# Shaping a nanobody against a phage tail assembly chaperone

The surface covered by this nanobody was a largely helical patch on TAC, a phage tail assembly chaperone from the Terrabacteria group. It combined methionines and other nonpolar side chains with serines, glutamates and a short loop.

Target sequence: MINDIRPKTITINLDRERHLKFDLNAFAELEEIYGDFETAMNEMTKGSIKAVRAILWAGLVHEDDSLTIKQVGSMTDMSNISYVVETISKAISEAMPKVDEKNA

Starting nanobody: QVKLEESGGGSVQTGGSLRLTCAASGRTDSIGFMGWFRQAPGKEREFVSGIMGGDEETGYADSVKGRFTISRDNAKNTVDLQMNSLKPEDTAIYYCAALEIEFNGRPLKVEYYWGQGTQVTVSS

All structures and binding effects here were computed, not measured. Numbering runs sequentially along each chain rather than following an antibody scheme.

At the start, the binder's CDR2 lay along target K46 to I49, while its F33, F47 and M52 gathered around target M78. CDR3 stretched across the helices carrying target M41, T45, V85 and S89. Each candidate was made from the best design so far, called the baseline, and compared with it. Mutations always refer to the binder.

## D55→T

Swapping in D55→T gave a weaker predicted binder. In CDR2, the aspartate had hydrogen-bonded to the backbone of target G47 and I49 and rested against S48 and I49. The threonine variant could not be placed reliably, so its contacts were unknown. A neutral, branched side chain may suit this loop less well than a carboxylate.

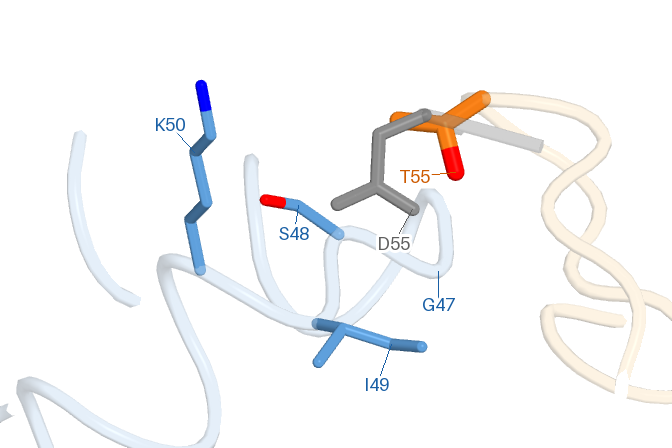
D55→T beside target G47, S48, I49 and K50, with the old side chain gray, the new one orange and target residues blue. The close-ups each come from a single predicted structure, whose polar contacts are dashed; the text counts only contacts that most of the models share.

## G54→E

Following G54→E, the nanobody was predicted to bind more weakly. The CDR2 glycine had made backbone hydrogen bonds with target K46 and G47. Glutamate pressed against both but kept only the bond to K46. Binder D55 also lost its bond to target G47, and D55 and E57 came away from target I49, suggesting that the added side chain displaced the loop.

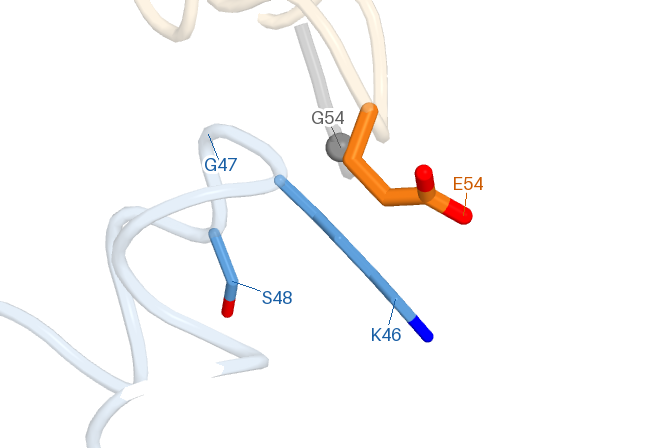
G54→E with target K46, G47 and S48.

## V110→D/Y112→F

With V110→D/Y112→F, binding was expected to decrease relative to the baseline. In CDR3, the valine had touched target V85 and the tyrosine had hydrogen-bonded to target S82. No trustworthy pose emerged. Either the charge beside a nonpolar residue or the missing hydroxyl could have been responsible.

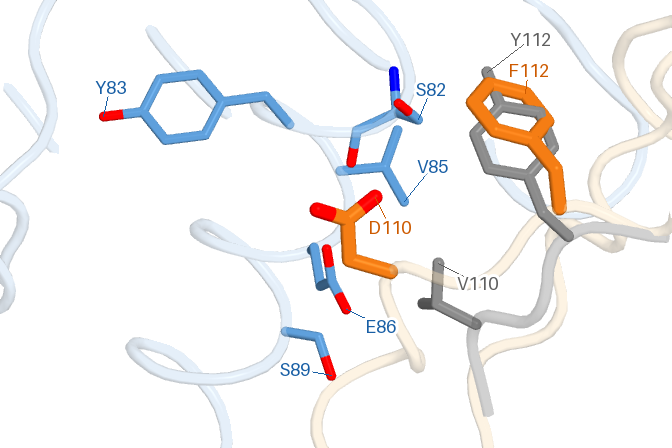
V110→D/Y112→F laid onto the earlier design's pose, near target S82, V85, E86 and S89.

## G32→R

The predicted change in binding for G32→R was a large decrease. This CDR1 glycine had only grazed target T45, K46 and G47, and the arginine variant's position was uncertain. A long, positive side chain probably lacked room so near the target.

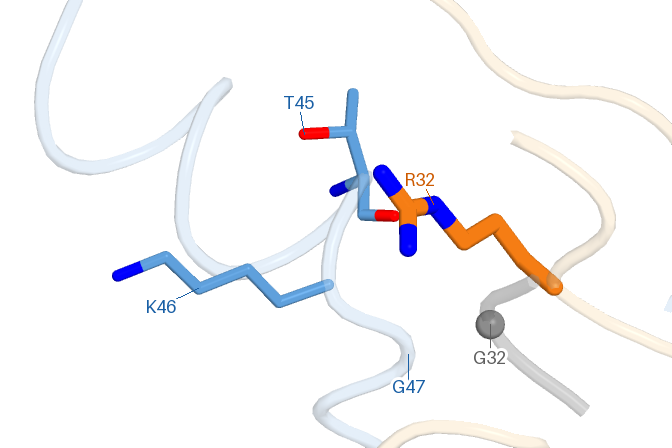
G32→R with target T45, K46 and G47.

## G54→D/I101→L

What G54→D/I101→L did was reduce predicted binding. Aspartate retained the backbone bonds to target K46 and G47 but brought a negative charge near target E43, and binder D55 lost its bond to target G47. In CDR3, leucine touched target T45 and V85 as isoleucine had. The disturbance echoed G54→E, although neither mutation was tested alone.

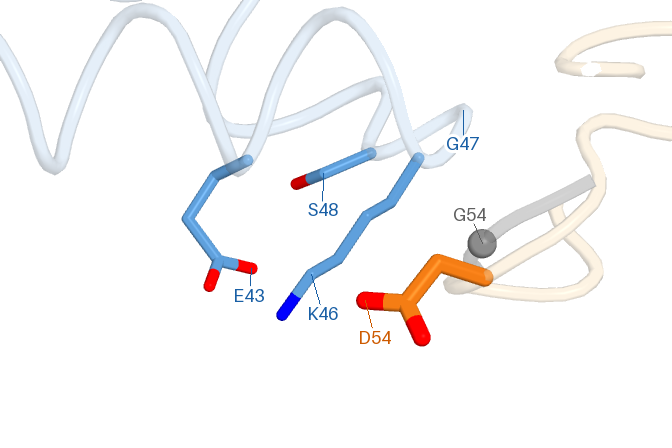
G54→D with target E43, K46, G47 and S48.

## F103→W

F103→W left modelled binding about level. The CDR3 phenylalanine had lain against target E38 and M41. Tryptophan reached F37, M41 and M96 and hydrogen-bonded to E38, so the larger ring fitted without evident benefit. The starting design remained the baseline.

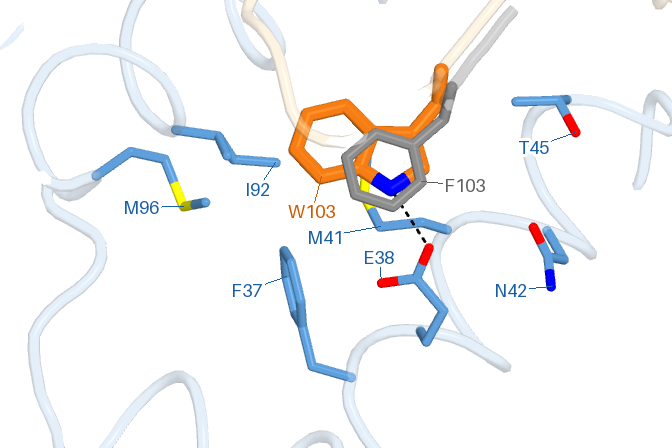
F103→W with target F37, E38, M41 and M96.

## D55→G

Swapping in D55→G produced a binder predicted to be weaker, and its pose was unresolved. Glycine removed the side chain that had nestled against target S48 and I49. Together with the threonine result, this suggested that aspartate helped anchor CDR2.

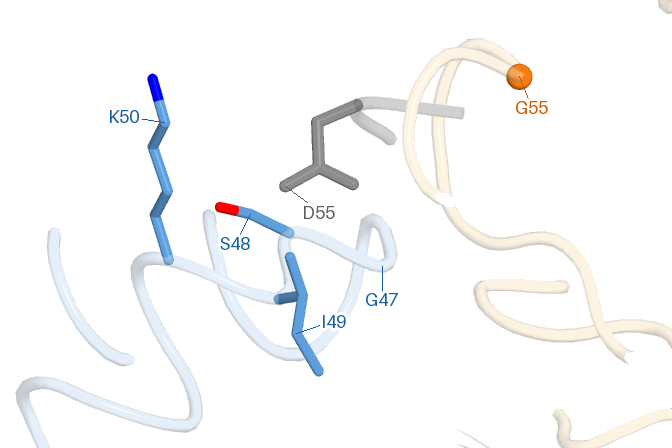
D55→G laid onto the earlier design's pose, beside target G47 to K50.

## G32→A

Following G32→A, the nanobody was predicted to bind far more strongly, and this became the baseline. Alanine still only brushed target T45 to G47, now with M44 too. Binder I101 gained contact with target M44, while D55 lost its packing on target I49 and Y112 its bond to target S82.

These shifts hardly explained so large a gain. A methyl group may have steadied CDR1 or filled a gap too small for arginine.

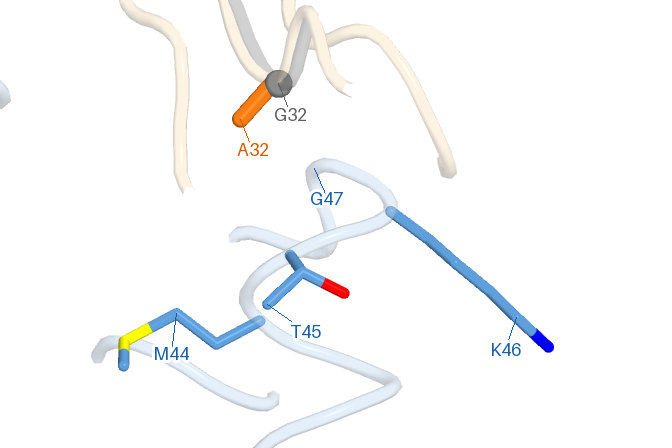
G32→A with target M44, T45, K46 and G47.

## V110→P

With V110→P, binding was expected to fall far below the baseline. Valine had covered target V85 and E86, whereas proline touched S89 instead. Binder R106 and P107 picked up contacts with target V99 and S93, but I101 lost target M44. Proline's constrained backbone probably reshaped CDR3.

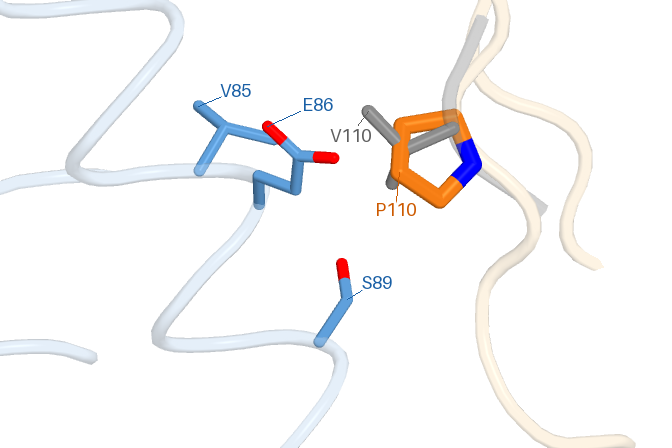
V110→P with target V85, E86 and S89.

## F103→L

For F103→L, the predicted change was a steep drop in binding. Leucine kept target M41 but exchanged E38 for N42 and T45. Binder I101 and L108 both lost target M44, suggesting that, in this baseline, the aromatic ring helped seat its CDR3 neighbors.

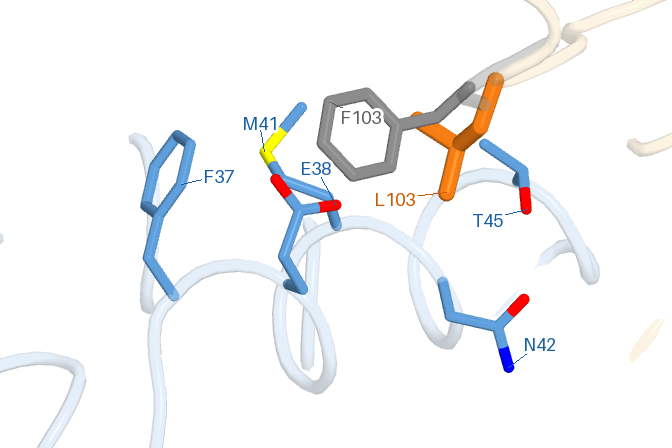
F103→L with target E38, M41, N42 and T45.

## G53→T/Y112→D

What G53→T/Y112→D did was boost predicted binding, and both mutations were carried forward. In CDR2, glycine had scarcely met the target, while threonine hydrogen-bonded to the backbone of target K46. Binder D55 gained bonds to target S48 and the K50 backbone.

At position 112, aspartate replaced tyrosine's packing on target S82 with a hydrogen bond, despite the nearby like charge of target E86. Neither mutation could be credited separately.

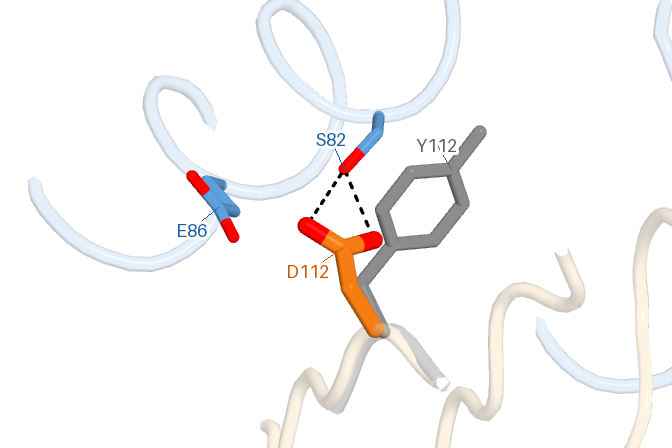
Y112→D with target S82 and E86.

## D55→W/F103→M

D55→W/F103→M greatly weakened modelled binding. Tryptophan still touched target S48 but lost all of aspartate's hydrogen bonds along G47 to K50. Methionine kept target E38 and M41 and added N42, while binder L108 left target M44 and stopped packing on S89. Both loops were disturbed, so either mutation could have contributed.

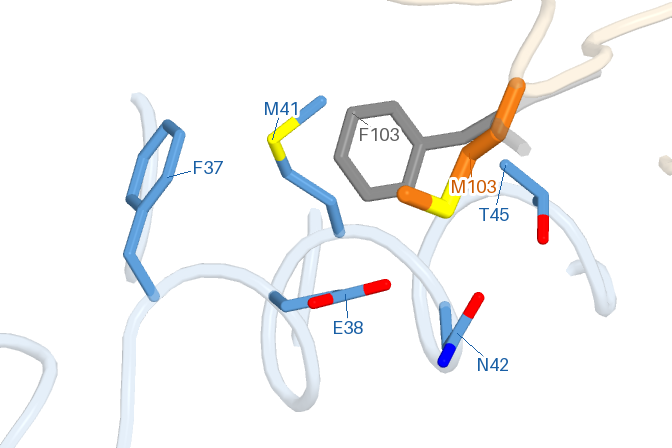
F103→M with target E38, M41 and N42.

## T53→L/F103→L

Swapping in T53→L/F103→L gave about the same predicted binding, and the baseline stood. L53 gave up the bond to the target K46 backbone. L103 again shifted from target E38 toward N42 and T45, and binder L108 lost target M44.

The contacts did not explain why leucine at 103 was now tolerated. Its cost apparently depended on the rest of the binder.

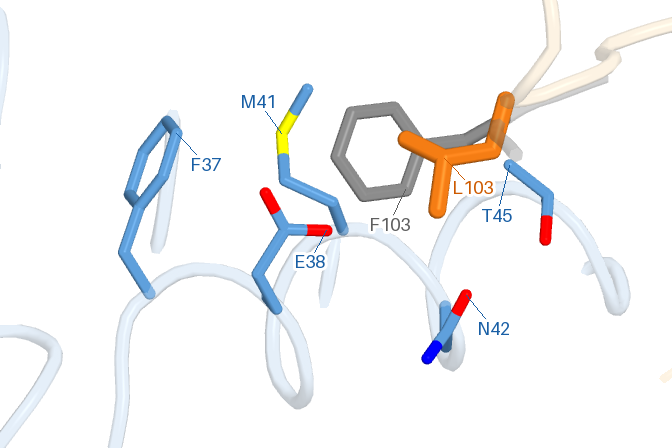
F103→L with target E38, M41, N42 and T45.

## F103→W

Following F103→W in the newer baseline, the nanobody was predicted to bind about as strongly as before. Tryptophan preserved contact with target E38 and M41, adding F37 and a hydrogen bond to E38. Again the extra contacts brought no clear advantage, and phenylalanine stayed.

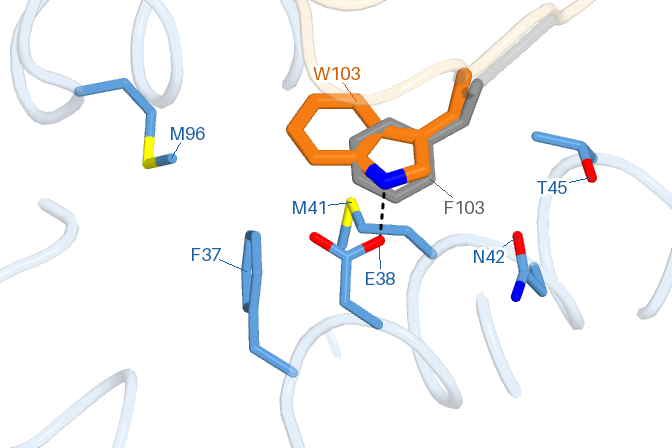
F103→W with target F37, E38 and M41.

## G50→P

With G50→P, binding was expected to decrease sharply. The CDR2 glycine had only skimmed target M78, and proline made firmer contact. However, binder I101 lost target M44 and D112 lost its bond to target S82. Proline may have distorted the start of CDR2 and shifted the whole binder.

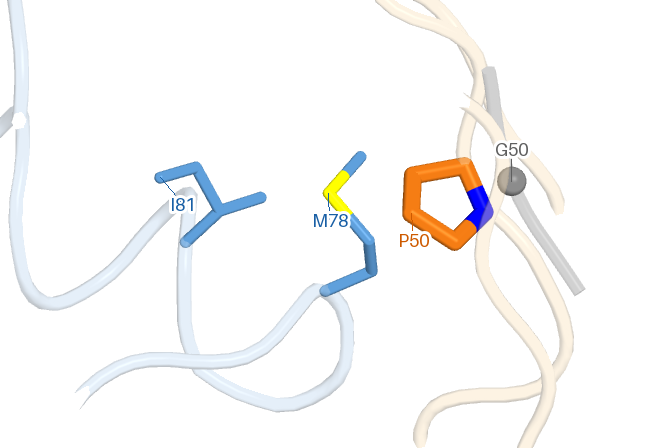
G50→P with target M78 and I81.

## G50→T/F103→I

The predicted effect of G50→T/F103→I was a large loss of binding. No dependable pose showed what became of the contacts with target M78, E38 and M41. Crowding at position 50 would fit the proline result, but removing the ring at 103 could also have mattered.

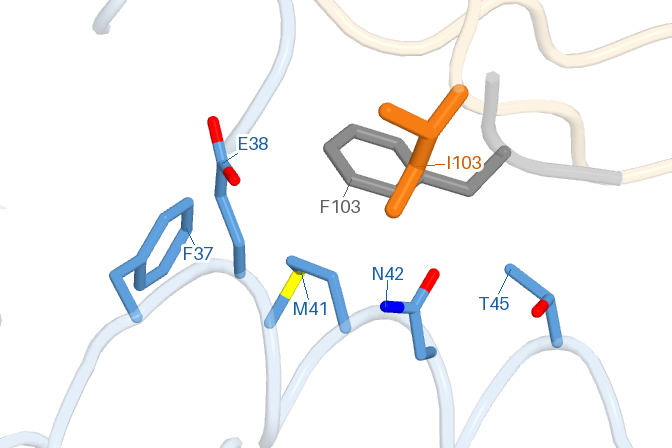
F103→I with target F37, E38, M41, N42 and T45.

## T53→M/D112→E

What T53→M/D112→E did was leave predicted binding essentially unchanged, so it was not adopted. Methionine, like leucine, lost the bond to the target K46 backbone, suggesting that this bond was dispensable. Glutamate kept the hydrogen bond to target S82, added packing there and remained near target E86.

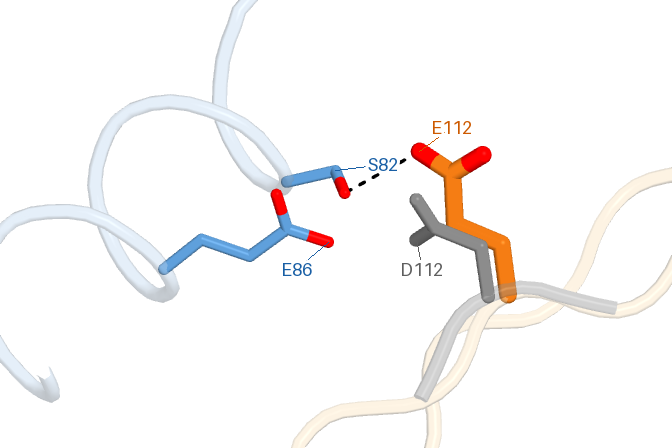
D112→E with target S82 and E86.

## T58→D

T58→D left modelled binding roughly as it was, and threonine was retained. Both side chains at this CDR2 position were only marginally in touch with target M78, which probably explained why the added charge mattered little.

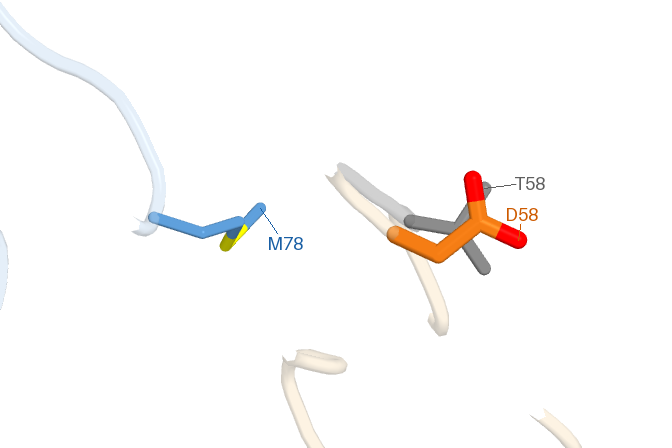
T58→D with target M78.

## I101→H

Swapping in I101→H yielded a weaker predicted binder. Histidine kept isoleucine's contacts with target M44, T45 and V85 and hydrogen-bonded to T45 and S89. Binder F103, R106 and P107 also gained contacts, but L108 lost its packing on target M41, M44 and S89. The new polar bonds apparently could not repay that lost nonpolar fit.

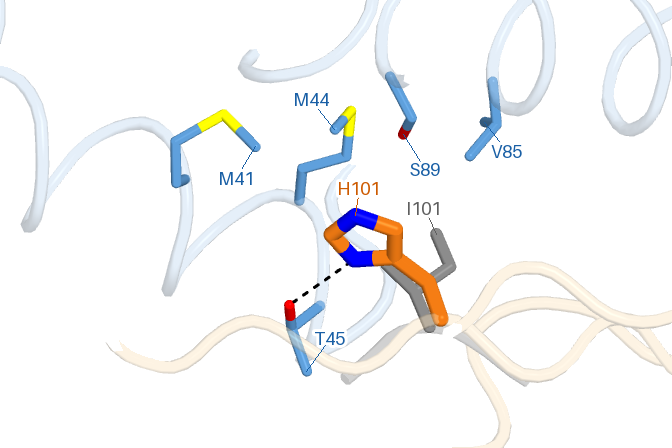
I101→H with target M41, M44, T45, V85 and S89.

## The resulting design

The best design carried G32→A/G53→T/Y112→D. It was predicted to bind far more strongly than the starting nanobody, with a confidently modelled interface.

Final nanobody: QVKLEESGGGSVQTGGSLRLTCAASGRTDSIAFMGWFRQAPGKEREFVSGIMTGDEETGYADSVKGRFTISRDNAKNTVDLQMNSLKPEDTAIYYCAALEIEFNGRPLKVEDYWGQGTQVTVSS

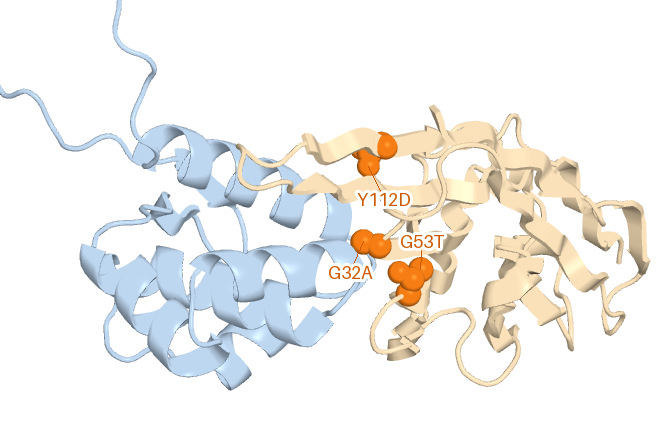
The final complex, with the target pale blue, the binder pale orange and side chains that differ from the start as orange spheres.

## What this target wants

The predictions favored a closely fitted polar edge along target K46 to K50, with glycine at binder position 54 and aspartate at 55. Nearby, position 32 did best with a small alanine.

They also favored nonpolar cover for the helices. Binder I101 and L108 met target M44, V110 met target V85, and phenylalanine or tryptophan at 103 was the most dependable partner for target M41. Binder F33, F47 and M52 surrounded target M78, although they were never varied. An acidic side chain at 112 could hydrogen-bond to target S82, while positions 53 and 58 appeared tolerant.

The predictions argued against arginine at 32, acidic residues at 54, replacing G50 or D55, proline at 110 and histidine at 101. Extra contacts were no reason to keep a mutation that loosened the CDR3 packing around target M44.